The target is a DUF5615 domain-containing protein from a Hyphomonadaceae bacterium, or possibly one domain of it. Its site spans a few strands and the helices and loops beside them, mixing nonpolar patches with charged side chains.

Target sequence: MRFLVDTNLPPALATWLIARGQEARHAAVVLSPQADDRAIWAEAIATGAVVITKDSDYLDLAARVGGARVVLLRCGNLKLAPFRAWFEARWPTVEGLLDLGETALELR

Starting antibody Fv: VH: EVQLVESGGGLVQPGGSLRLSCAASGFTFSDYFIHWVRQAPGKGLEWVASIWAFNGNTYYADSVKGRFTISADTSKNTAYLQMNSLRAEDTAVYYCARYHLFKGFDYWGQGTLVTVSS VL: DIQMTQSPSSLSASVGDRVTITCRASQSINNWLAWYQQKPGKAPKLLIYSASKLESGVPSRFSGSRSGTDFTLTISSLQPEDFATYYCQQNYGYPFTFGQGTKVEIK

Predicted starting complex, target first:
Amino acid sequence: MRFLVDTNLPPALATWLIARGQEARHAAVVLSPQADDRAIWAEAIATGAVVITKDSDYLDLAARVGGARVVLLRCGNLKLAPFRAWFEARWPTVEGLLDLGETALELR
Amino acid sequence: EVQLVESGGGLVQPGGSLRLSCAASGFTFSDYFIHWVRQAPGKGLEWVASIWAFNGNTYYADSVKGRFTISADTSKNTAYLQMNSLRAEDTAVYYCARYHLFKGFDYWGQGTLVTVSS
Amino acid sequence: DIQMTQSPSSLSASVGDRVTITCRASQSINNWLAWYQQKPGKAPKLLIYSASKLESGVPSRFSGSRSGTDFTLTISSLQPEDFATYYCQQNYGYPFTFGQGTKVEIK
């Protein structure tokens, strides 16, 4: 699957997804450090990417605009190593639900 | 079908100006970066400039910064390259290309030749 | 800026030969590398993206691989239509940069 990682998440998340056989890009690296949620959503629609974010505004974009999918991370402000452990523990659930066609996921 | 068609190339004297056009069709124009990539005769490919029509953000190669201006008209699905203060080393075929965030330049135009010569 | 060093600059090979072209990035670019084919008088055509993924319609004799900052395009059995110049390109970040190209000539 293709993933577009929101600007305020670590670029390392894209690297971890690639290591798991996915396509992933970080929005600040490939679009703009100033890319807002509307711009990121437009690119996700154009490329068929799933947006990964901590910003709940993307749930509203998914519901009201549609055309792309979102994974919302409700992990707070973890340092990088705890964040990796948190994400990797939940990855099988993310992959499974996306494979089943879920369009908006919320991970706690 | 995704299509990109360049136009506006020609012969121009050093120090002159030229505007290239890239007419796009078959995709949502504002969703993609449009790039100009050039190729001097018998040489390799050189990235020149890009624009994201969604928000108007632009990027330039150092070799053209301050002389070239990329722009877009979303109502016409067209990108432009205004080239000022042209030099002999700007002689090239100029391609416009669509940038796919996960692939790179997935669609290219046929190119338009710019010759800068006295 | 990220420099892409491509080799060889040219090669001659026979139909059916295995052909290998290499490209090295001056810094880590993860897998953000594309390969293009360009035939004389034509625009470049995307062959490989993300270092190893084939673009739609590209024959399976083309493959790409990565080892660190070293990238390889392989044509497993060269065909007459593969006479072209090949370019690598990093799409990790601006400014986007290309290798110098490899001209493949059929003997």

All structures and binding changes here are computed, and none is measured. Numbering runs sequentially along each chain, and residues marked heavy or light belong to the antibody. Each variant is built on and compared with the incumbent, the best design so far.

Would heavy F102L tighten or loosen the grip on the target? Prediction: Loosen it greatly. In CDR-H3, heavy F102 lies against target R2, F3, E23, A24, R25, T47 and A49. With leucine there is no reliable pose, which suggests that this pocket needs the broad aromatic ring. Phenylalanine stays.

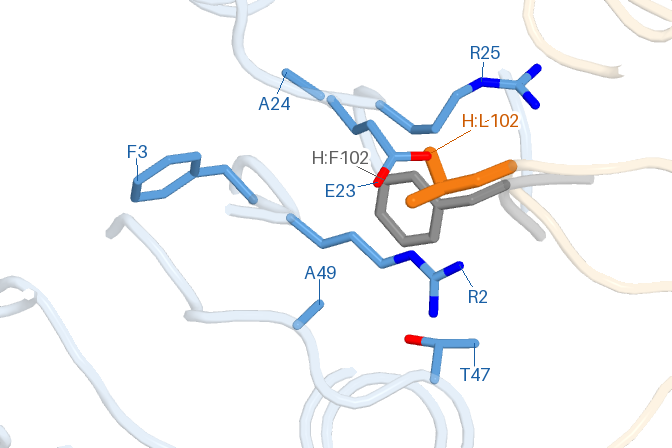
Heavy F102L laid onto the incumbent's pose near target R2, F3, E23 and R25, with the old side chain gray, the new orange and the target blue. The close-ups each come from a single predicted structure, whose polar contacts are dashed; the text counts only contacts that most of the models share.

How would you characterise the binding outcome of light Y49H/S50T? Prediction: Severely impaired binding. Light Y49, in the framework, only grazes target R2 and E23, and light S50, in CDR-L2, grazes E23. The variant cannot be placed with confidence and is dropped. Such faint contacts do not explain the loss, nor can we separate the substitutions.

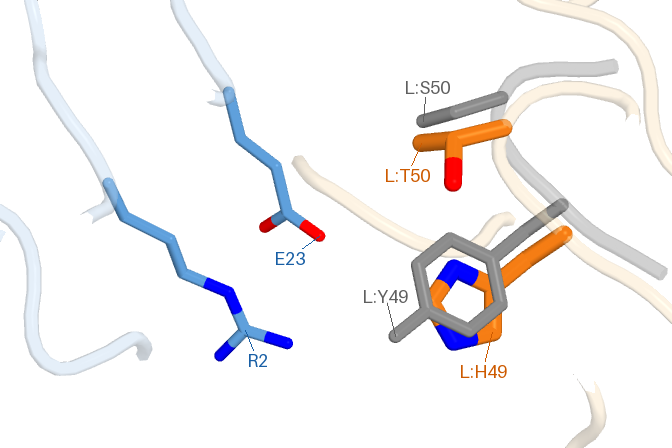
Light Y49H/S50T beside target R2 and E23.

What is the expected affinity change for heavy F33L/light W32Y? Prediction: A large increase. In CDR-L1, tyrosine keeps tryptophan's packing on target I18, A24 and R25 and adds a hydrogen bond to the A24 backbone. In CDR-H1, heavy L33 merely brushes target L31 and E43, where phenylalanine rested on L31. Heavy Y99 now packs on target V30, and heavy L101 on R25. The new bond and a resettled CDR-H3 may both help, though neither substitution is tested alone. This becomes the incumbent.

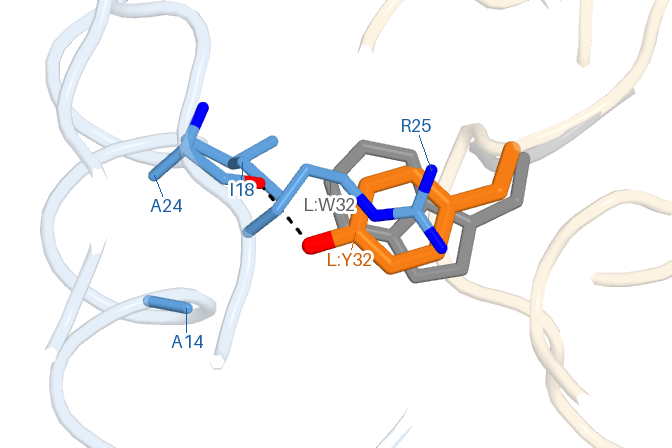
Light W32Y with target I18, A24 and R25.

Is heavy L101G a stronger or weaker binder than the incumbent? Prediction: Much weaker. This CDR-H3 leucine sits among target L4, R25, V30, L31 and E43, and its backbone hydrogen-bonds to R25. Glycine yields no dependable pose, probably because it empties a largely nonpolar hollow and makes the loop floppier. Leucine stays.

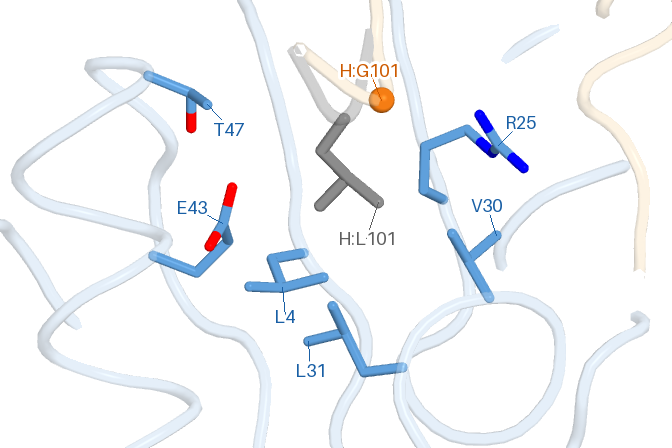
Heavy L101G laid onto the incumbent's pose among target L4, R25, V30 and L31.

Is light N30Y predicted to strengthen or weaken binding? Prediction: Weaken it sharply. Light N30, in CDR-L1, rests on target I18 in the incumbent and hydrogen-bonds to T15 in the starting design. Tyrosine packs on T15 instead. A bulky ring may fit poorly against this helix, and asparagine is kept.

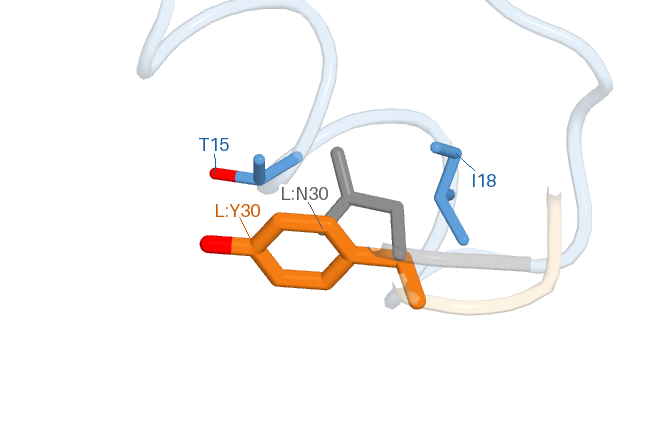
Light N30Y near target T15 and I18.

Would heavy W52F/light N30Y tighten or loosen the grip? Prediction: Loosen it. In CDR-H2, heavy F52 retains tryptophan's contacts with target A39 and E43 but gives up L31. Light Y30 again trades target I18 for T15, and heavy Y99 leaves V30. The pair is dropped, yet it costs less than light N30Y alone, hinting that heavy W52F offsets some damage.

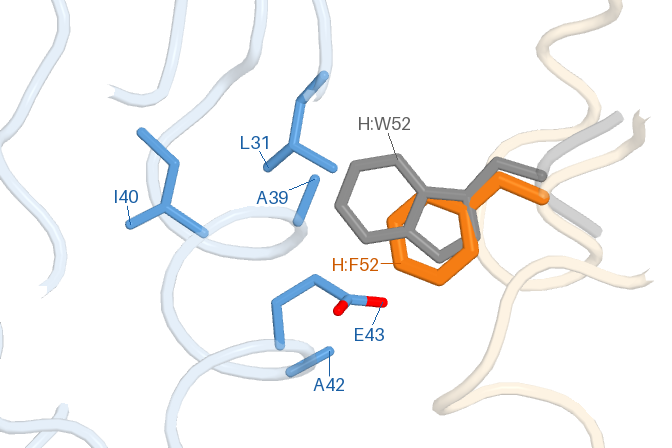
Heavy W52F with target L31, A39 and E43.

What becomes of binding with light N30Y/N91S? Prediction: It is badly impaired. Light Y30 makes the same move from target I18 to T15. In CDR-L3, light S91 preserves the backbone hydrogen bond to target R25, but light Y92 loses its own, and heavy Y99 slips off V30. Light N30Y alone could account for the loss, so we learn little about serine. Neither is kept.

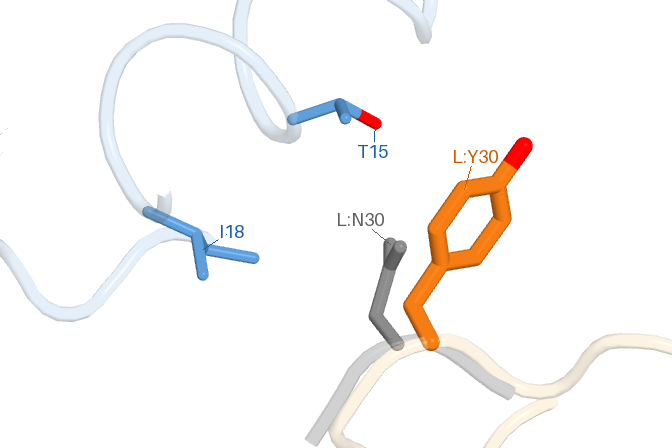
Light N30Y beside target T15 and I18.

What affinity change should we expect from heavy D31N/W52F? Prediction: An increase. In CDR-H1, heavy N31 packs on target A42, whereas aspartate lay on A46. Heavy F52 again holds target A39 and E43 while releasing L31. Removing a negative charge near a helix bearing E43 may help, as may the smaller ring, but the shares are unknown. Both enter the incumbent.

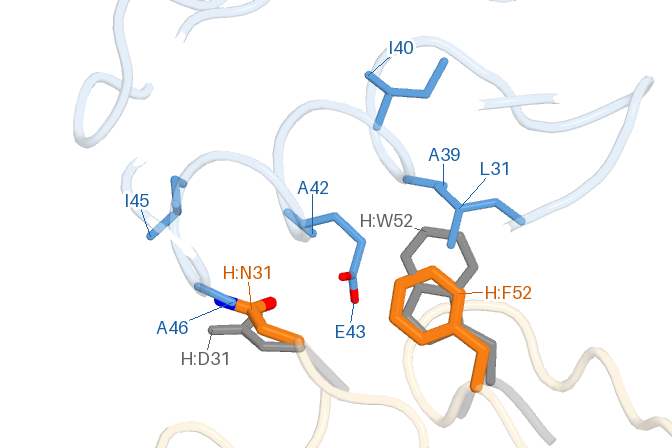
Heavy D31N/W52F with target L31, A39, A42, E43 and A46.

Does heavy H100N/light Y32D bind more strongly or weakly than the incumbent? Prediction: Far more weakly. Heavy H100, in CDR-H3, leans on target T47, while light Y32 covers I18 and R25 and bonds to the A24 backbone. No trustworthy pose survives. Aspartate probably cannot replace tyrosine's reach and surface, although either substitution could be responsible. Both are discarded.

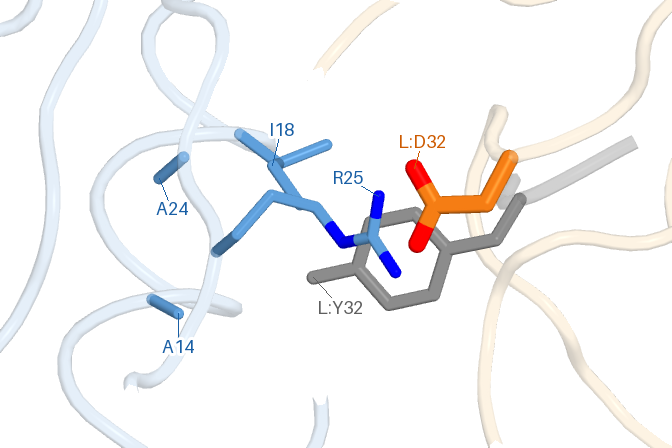
Light Y32D near target I18, A24 and R25.

Should light Y94F strengthen or weaken binding? Prediction: Neither; binding stays about the same. Both rings at this CDR-L3 position just skim target V30, so the hydroxyl seems to contribute little. The incumbent stands.

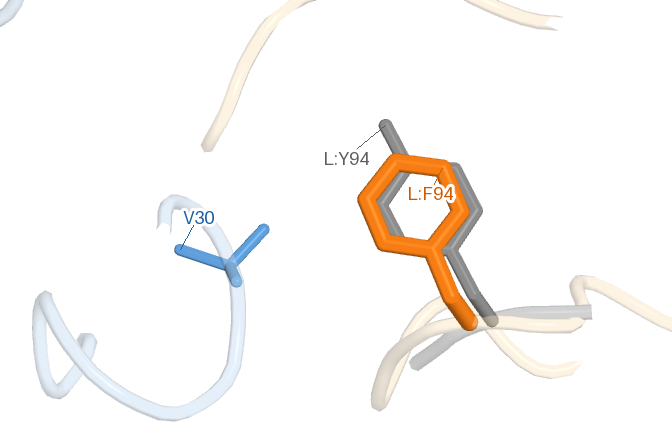
Light Y94F beside target V30.

Would heavy N55D tighten or loosen the grip? Prediction: Tighten it. Either side chain at this CDR-H2 position only grazes target A39. The gains appear elsewhere: heavy N57 hydrogen-bonds to the target L31 backbone, and heavy L101 packs on E43. Aspartate may act indirectly by shaping its loop, and it joins the incumbent.

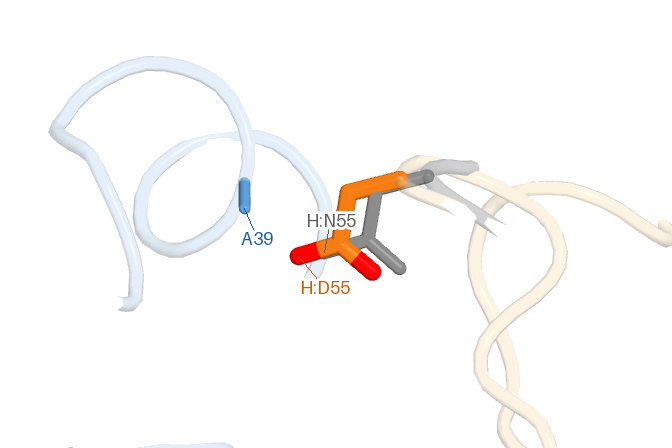
Heavy N55D near target A39.

How does binding fare with heavy D55S? Prediction: It is impaired. Serine gives up the faint touch on target A39 and makes no lasting contact, and the bond from heavy N57 to target L31 disappears. Having seen that bond with aspartate but with neither asparagine nor serine, we can infer that the carboxylate helps position the loop. Aspartate stays.

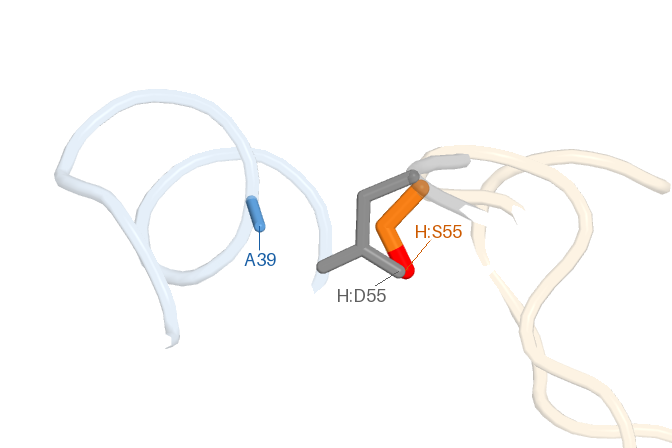
Heavy D55S near target A39.

What is the expected affinity change for light Y49D? Prediction: A large decrease. Where the framework tyrosine brushed target R2 and E23, aspartate puts a negative charge near E23, and the two likely repel. Heavy F102 gains a backbone bond to target R25, but light Y92 loses one, and heavy N57 loses its bond to L31. Since histidine here also featured in a heavy loss, the tyrosine itself may matter too. It is retained.

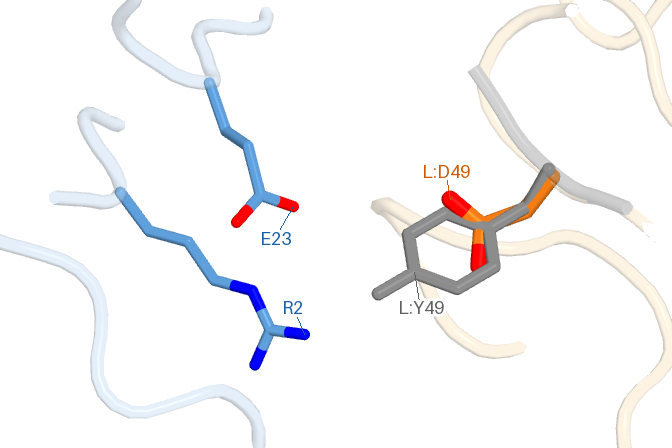
Light Y49D with target R2 and E23.

Is heavy F54V/light N91Q stronger or weaker than the incumbent? Prediction: Weaker. In CDR-H2, valine keeps target A39 and A42 but, unlike phenylalanine, misses R38. Light Q91 only skims target R25 and V30, without the earlier backbone bond to R25. Heavy F102 and light S50 gain bonds to R25, and light Y32 reaches V30. However, heavy N31 leaves target A42, and the bonds from heavy N57 and light Y92 vanish. The losses apparently outweigh the gains, with no way to divide the blame, and the pair is dropped.

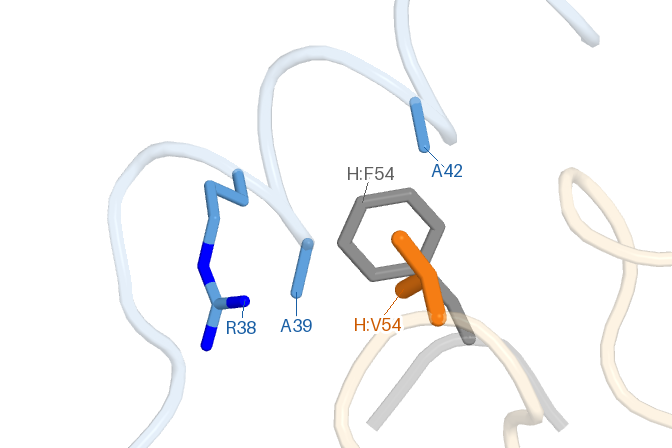
Heavy F54V with target R38, A39 and A42.

Is heavy N31L/L33F predicted to strengthen or weaken binding? Prediction: Weaken it. Heavy L31 adds target A46 to the existing A42 contact, and the restored heavy F33 packs on target L31, which leucine only brushed along with V30 and E43. Extra packing is evidently no guarantee, and the contacts leave this loss unexplained. The incumbent holds.

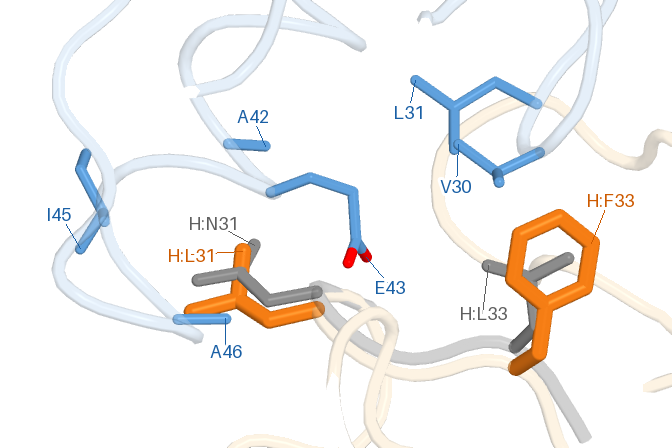
Heavy N31L/L33F with target L31, A42 and A46.

Would light Y92G tighten or loosen the grip? Prediction: Neither, likely. Light Y92 bonds to target R25 through its backbone, whereas glycine only glances off R25 and V29. Light N91 gains a hydrogen bond to R25, which may compensate. The ring looks dispensable, but the incumbent is unchanged.

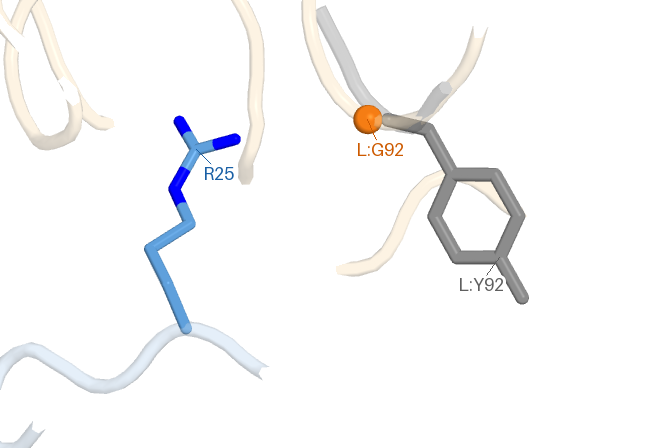
Light Y92G near target R25.

How would you describe binding for light N30H/Y32E? Prediction: Severely impaired. In the incumbent, light N30 hydrogen-bonds to target T15, and light Y32 packs on I18 and R25 while bonding to the A24 backbone. The variant has no credible pose and is dropped. Both positions have figured in earlier losses, so either substitution may be at fault.

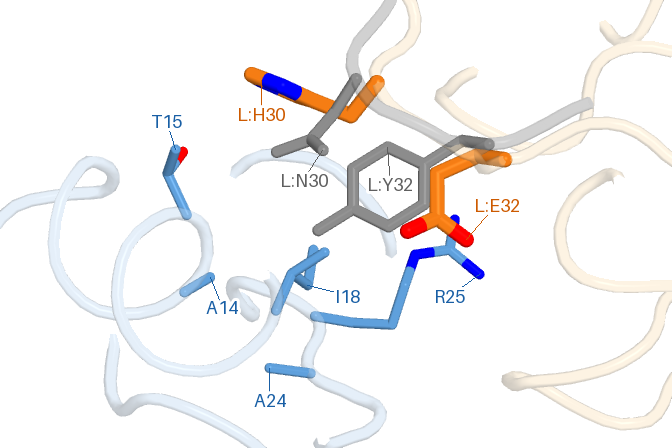
Light N30H/Y32E with target T15, I18, A24 and R25.

The best design overall carries heavy D31N/F33L/W52F/N55D and light W32Y. Its interface is modelled with confidence, and it is predicted to bind far better than the start.

Final sequence: VH: EVQLVESGGGLVQPGGSLRLSCAASGFTFSNYLIHWVRQAPGKGLEWVASIFAFDGNTYYADSVKGRFTISADTSKNTAYLQMNSLRAEDTAVYYCARYHLFKGFDYWGQGTLVTVSS VL: DIQMTQSPSSLSASVGDRVTITCRASQSINNYLAWYQQKPGKAPKLLIYSASKLESGVPSRFSGSRSGTDFTLTISSLQPEDFATYYCQQNYGYPFTFGQGTKVEIK

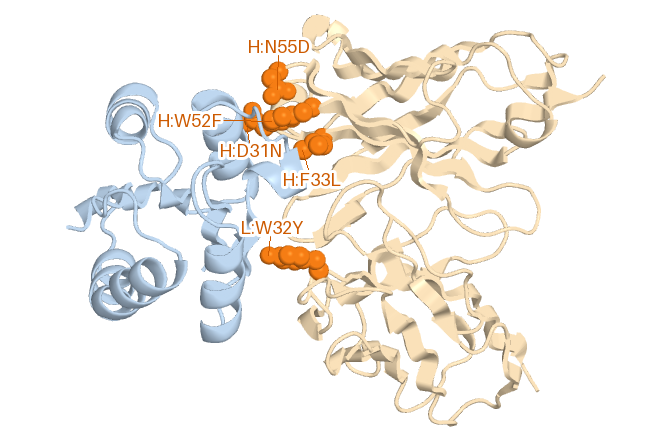
The final complex, with the target pale blue, the antibody pale orange and side chains that differ from the start as orange spheres.

So what does this target want? The predictions favor a nonpolar CDR-H3 tip, with an aromatic heavy F102 against the target's strands and heavy L101 filling the hollow by target L4, V30 and L31. Target R25 is a hub for backbone hydrogen bonds. Beside it, they favor light Y32, which combines packing with a bond to the target A24 backbone, and a small, polar light N30.

Along the target helix from R38 to A46, the favored combination is phenylalanine at heavy 52 and 54, asparagine at heavy 31 and leucine at heavy 33. Aspartate at heavy 55 appears to support the bond from heavy N57 to target L31. Light 92 and 94 tolerate the substitutions tried.

The predictions argue against shrinking heavy 101 or 102, putting tyrosine at light 30, or placing negative charge at light 49 near target E23. Acids at light 32 also look unfavorable, though they are seen only in paired substitutions.